Point changes in a minibinder against a bacterial cupin protein

The target is a bacterial cupin type-1 domain-containing protein.

Target sequence: MKIDVLRPTCNLDTVRDGRGGIFTWVPPEPILEFNMLHLYPGKVRGLHYHPHFVEYLLFVEGSGVLITKDDAEDPNCKEEFIHVSRGVCTRTPAGVMHSVHAISSLTFIAMLTKPWDECDPPLVQVEPLPHTLERP

Starting binder sequence: SEKIKELLKLFKEFLKENPEFKENAEEIFKDSTEKEQLRYIRVYAEYMKREGQNSELIKEFLEFFKEN

Every structure and effect described here is computed rather than measured.

The first mutant, F21L in helix 2, is predicted to be equivalent to the running best, here the starting design. That design has no reliable placement on the target, so there are no old contacts to compare, and Leu21 finds no consistent partner. Phe21 stays.

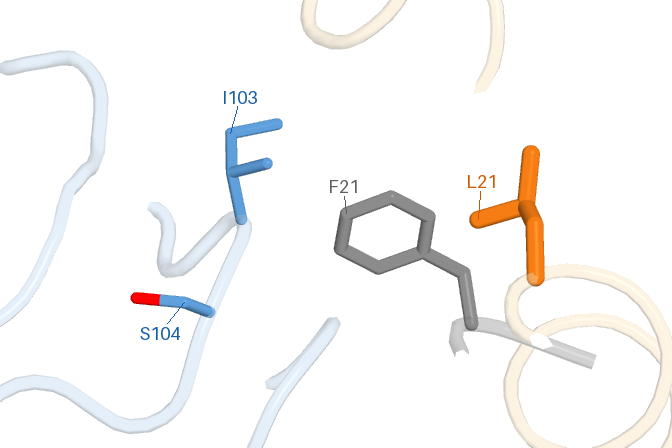
F21L with target Ile103 and Ser104, showing the old side chain in gray, the new one in orange and target residues in blue. Throughout, dashed lines are the polar contacts of just the one model drawn; the discussion ignores those that don't recur across predictions.

The bottom line on Y47F, in helix 3, is that predicted binding is unaffected. The change removes a hydroxyl and keeps the ring, but neither version settles into a trustworthy position. Tyr47 stays.

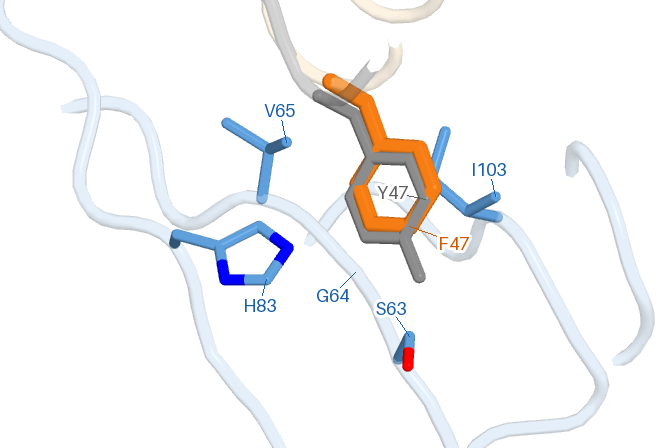
Y47F with target Ser63, Gly64, Val65, His83 and Ile103.

Binding after R42M, also in helix 3, is predicted to be about the same. Trading a positive charge for a flexible hydrophobic side chain leaves the binder's placement uncertain, and the change is dropped.

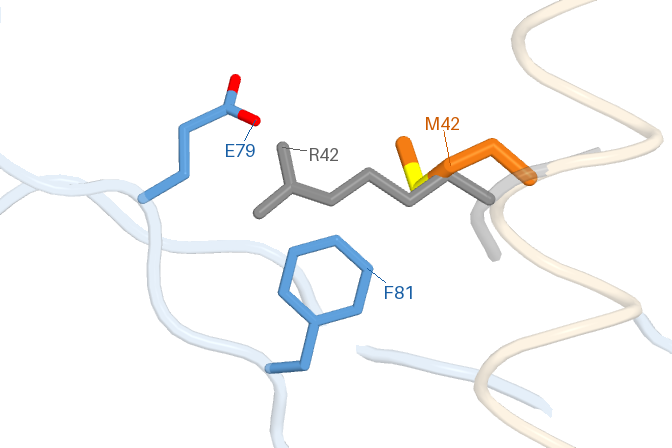
R42M with target Glu79 and Phe81.

The binder with V43A in helix 3 is expected to bind about as avidly as the running best. With no dependable complex for either valine or alanine, the tie says little about what this position needs. Val43 stays.

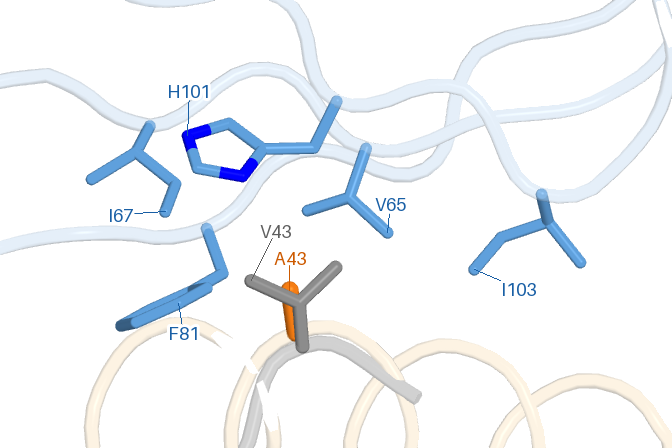
V43A with target Val65, Ile67, Phe81, His101 and Ile103.

In the computations, the loop change D31N leaves binding roughly unchanged. The neutral amide of Asn31 just grazes target His131, apparently too lightly to matter, and Asp31 is retained.

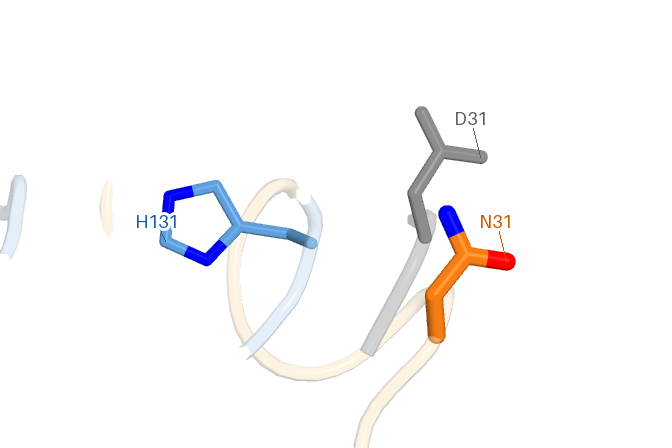
D31N with target His131.

Set against the running best, Y40H in helix 3 is predicted to be equivalent. The smaller, more polar ring gives no clearer picture of where the binder sits, so the starting design remains the reference.

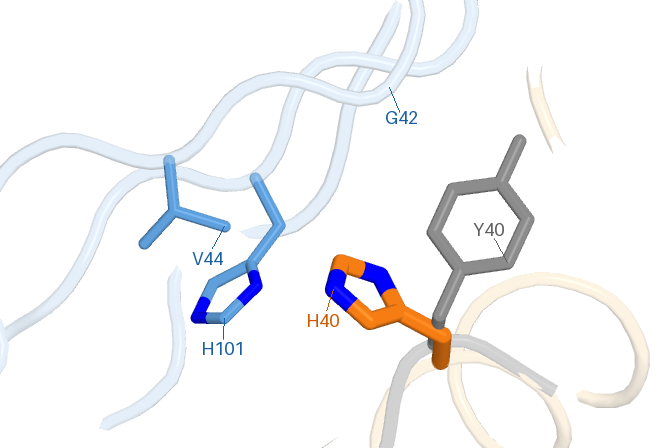
Y40H with target Gly42, Val44 and His101.

For I28Q in helix 2, the bottom line is improved predicted binding. Where the isoleucine version could not be placed reliably, Gln28 rests against target Gly42 and hydrogen bonds to its backbone. Glycine has no side chain to shield its peptide groups, and glutamine's amide can pair with them as isoleucine cannot, which plausibly helps fix the helix in position. I28Q is carried forward.

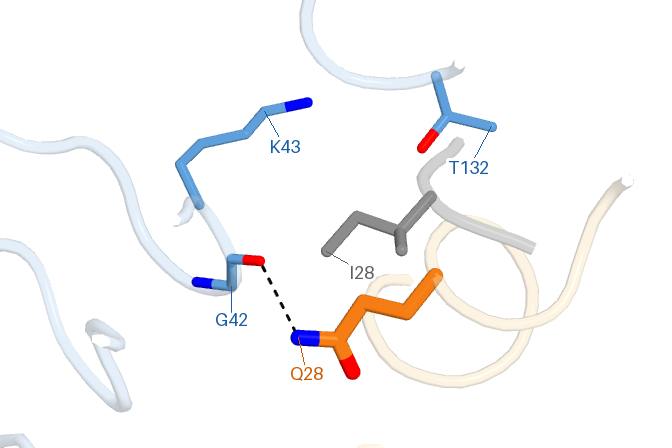
I28Q with target Gly42, Lys43 and Thr132.

Binding after the loop change K30W is predicted to be weaker. Neither lysine nor tryptophan holds a consistent contact here, but the binder shifts. Its Glu20 and Phe21 now meet target Pro41 and Gly42, respectively, and its Asn24 gains a backbone hydrogen bond with target Lys43. In exchange, it loses the hydrogen bonds from Gln28 to target Gly42 and from Glu51 to target His83, along with the contact between Tyr44 and target Ile103. That looks like a poor trade, and Lys30 stays.

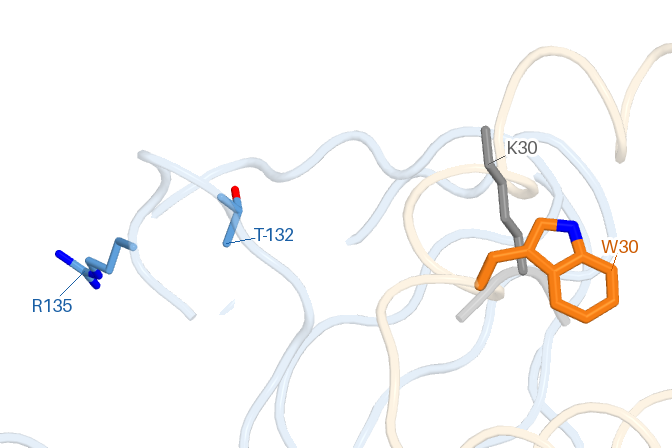
K30W with target Thr132 and Arg135.

The binder with F21K is expected to bind far less avidly than the running best. In the current complex, Phe21 lies against target Ile103, whereas the lysine mutant has no credible placement at all. The likely reason is that a charged, flexible side chain is a poor substitute for an aromatic ring beside a hydrophobic residue. Phe21 is kept.

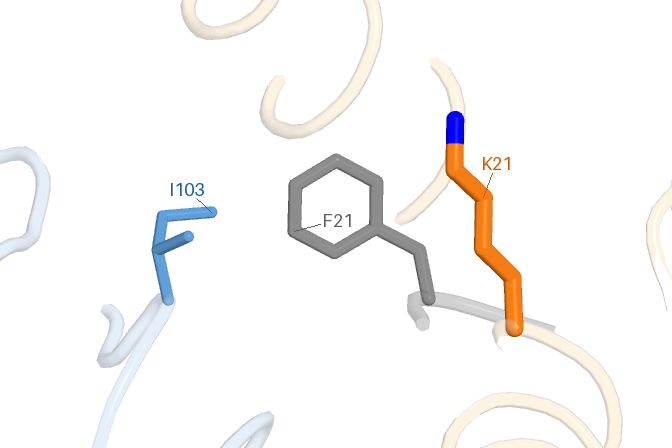
F21K with target Ile103.

The computations have N24Q, in helix 2, strengthening binding. Asn24 sits against target Pro41 and Gly42. Gln24 gives up the proline contact, keeps the glycine and adds a hydrogen bond to the backbone of target Ile103. The extra methylene probably lets the same amide group reach a partner that was too distant before. N24Q joins I28Q in the running best.

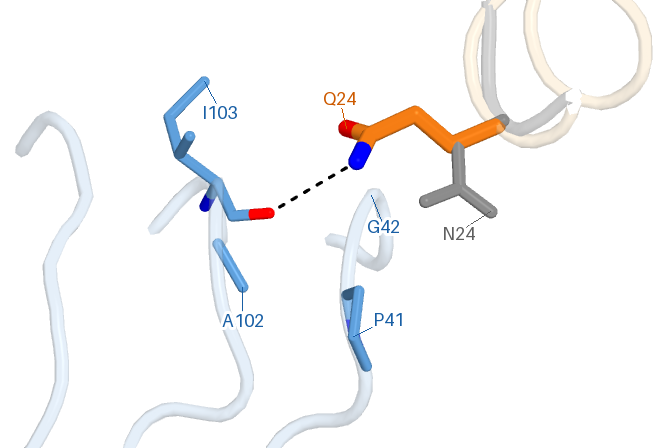
N24Q with target Pro41, Gly42, Ala102 and Ile103.

Tried against this running best, V43A is predicted to be far worse. Binder Val43 now nestles among target Val65, Ile67, Phe81 and His101, a largely hydrophobic patch on the strands, and with alanine the binder can no longer be positioned with confidence. Losing two methyl groups presumably leaves that patch underfilled. The earlier tie may simply reflect a starting design with no settled interface to lose. Val43 stays.

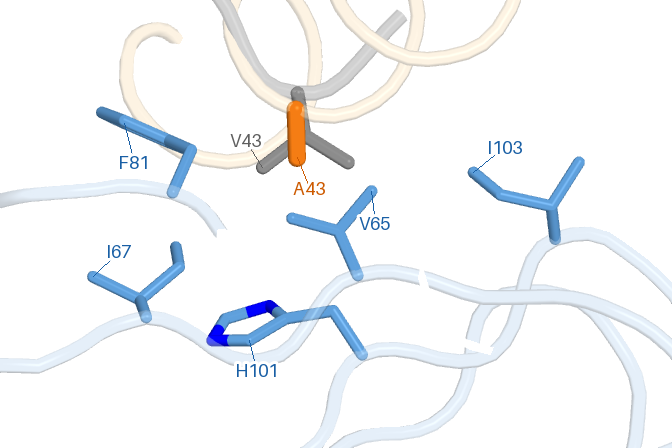
V43A with target Val65, Ile67, Phe81, His101 and Ile103.

The upshot of E36S, in helix 3, is much poorer predicted binding. Glu36 only brushes target Pro128 and Pro130, and Ser36 has no lasting contact. Farther along the binder, Glu51 loses its hydrogen bond to target His83. An indirect effect is possible, but the local contacts don't explain so large a drop. Glu36 is retained.

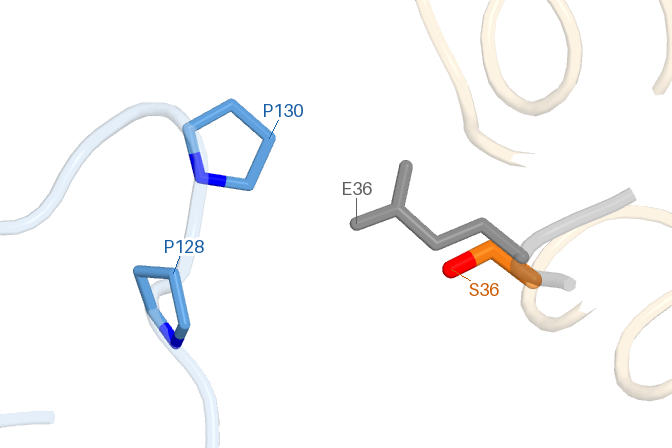
E36S with target Pro128 and Pro130.

Modelled binding after Q24L is weaker. Leu24 touches target Pro41 and Gly42, much as asparagine did, but its side chain cannot hydrogen bond to the backbone of target Ile103. Since both the shorter amide and the hydrophobic replacement trail glutamine, this position seems to reward reach and hydrogen bonding together. Gln24 stays.

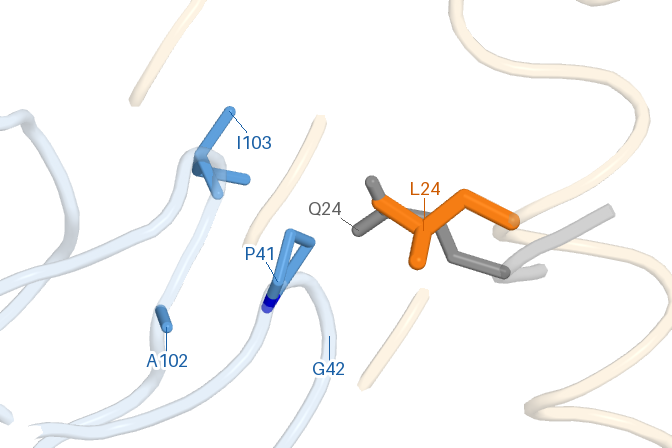
Q24L with target Pro41, Gly42, Ala102 and Ile103.

With Y40I, the binder is expected to hold the target about as avidly as the running best does. Tyr40 makes only glancing contact with target Val44 and Pro130, and Ile40 has no persistent partner. The ring evidently contributes little here, but replacing it gains nothing, so the change is dropped.

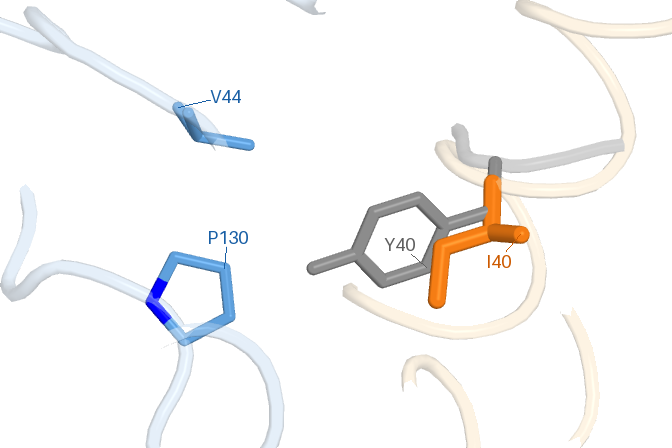
Y40I with target Val44 and Pro130.

In the computations, R50G in helix 3 strengthens binding by a large margin. Arg50 leans on target His83, which Gly50 hardly reaches. Elsewhere, binder Arg39 gains contact with target Phe81, while binder Tyr47 leaves target His83 and picks up target Gly64. Removing a long side chain may let the helix seat better against the strands, though lost charge or added backbone flexibility could also contribute. Glycine usually costs helix stability, so I wouldn't treat this as a general recipe. R50G is carried forward.

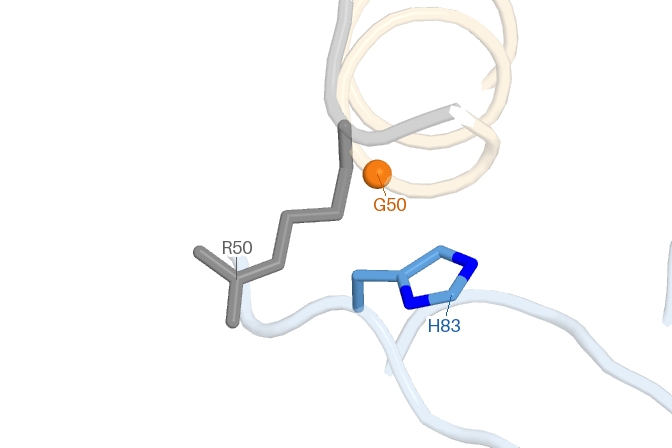
R50G with target His83.

Compared with the new running best, Y47H is predicted to be about equivalent. Tyr47 hydrogen bonds to target Ser63 and lies against Ser63, Gly64 and Ile103. His47 keeps only the Ile103 contact, while binder Val43 gains one with that same target residue. This may offset the losses, or the Ser63 hydrogen bond may be worth little. Tyr47 stays.

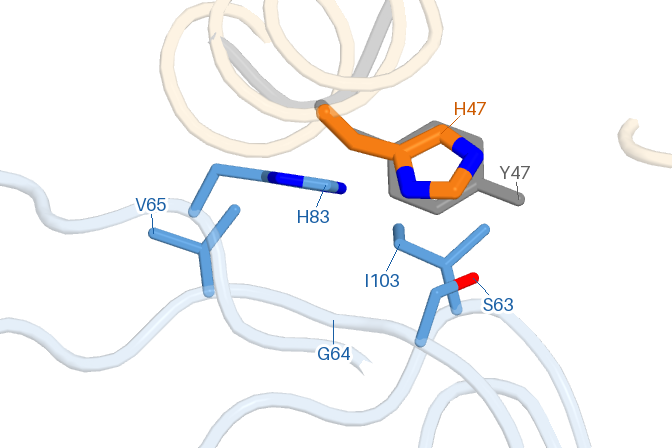
Y47H with target Ser63, Gly64, Val65, His83 and Ile103.

The bottom line on V43A, now alongside Gly50, is far poorer predicted binding. Val43 contacts target Val65, Phe81 and His101. Ala43 still reaches the first two but loses His101, and binder Tyr47 loses its hydrogen bond to target Ser63. Y47H gives up that bond with little effect, so incomplete filling of the patch is the likelier cause. The change is rejected.

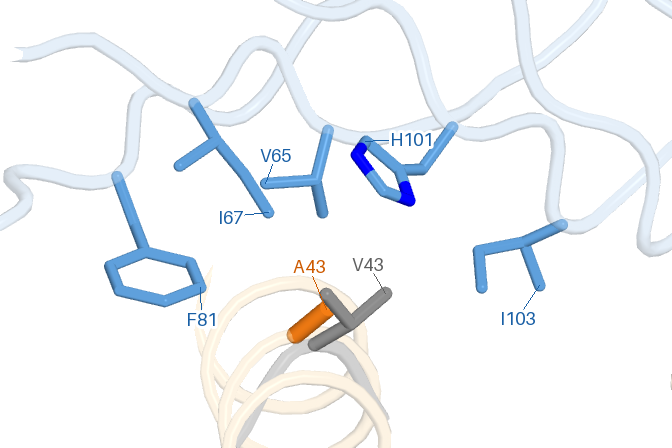
V43A with target Val65, Ile67, Phe81, His101 and Ile103.

The best design overall carries I28Q, N24Q and R50G. It is predicted to bind far better than the start, with a confidently modelled interface.

Final binder sequence: SEKIKELLKLFKEFLKENPEFKEQAEEQFKDSTEKEQLRYIRVYAEYMKGEGQNSELIKEFLEFFKEN

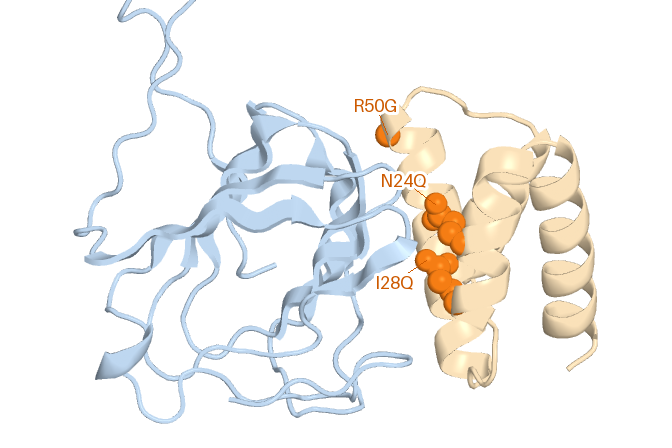
The whole final complex, with the target in pale blue, the binder in pale orange and the side chains that differ from the start as orange spheres.

The predictions favor a binder that combines hydrophobic packing with hydrogen bonds to the target's backbone. On helix 2, that means glutamine at 24 and 28, reaching the backbone of target Ile103 and Gly42, respectively, plus a hydrophobic side chain such as Phe21 against Ile103. On helix 3, it means valine's bulk at 43 against target Val65, Phe81 and His101, with glycine preferred to arginine at 50, near target His83. Positions 40 and 47 look more forgiving, accepting isoleucine and histidine, respectively.

Other contacts in the final model appear to support this core, although their individual worth is not established. Binder Arg39, Arg42 and Glu46 gather at target Phe81, and binder Tyr44 meets target Ile103. Positive side chains complement the target's acidic loop residues, with Lys35 and Arg39 forming salt bridges to Glu127, and Arg39 another to Glu79. Binder Glu51 hydrogen bonds to target His83, while binder Glu27 and Lys30 make backbone hydrogen bonds with target His131.

Once this interface has formed, the predictions argue against alanine at binder position 43, lysine at 21, leucine or asparagine at 24, tryptophan at 30 and serine at 36. Those last two suggest caution even where a side chain seems to have little to do with the target.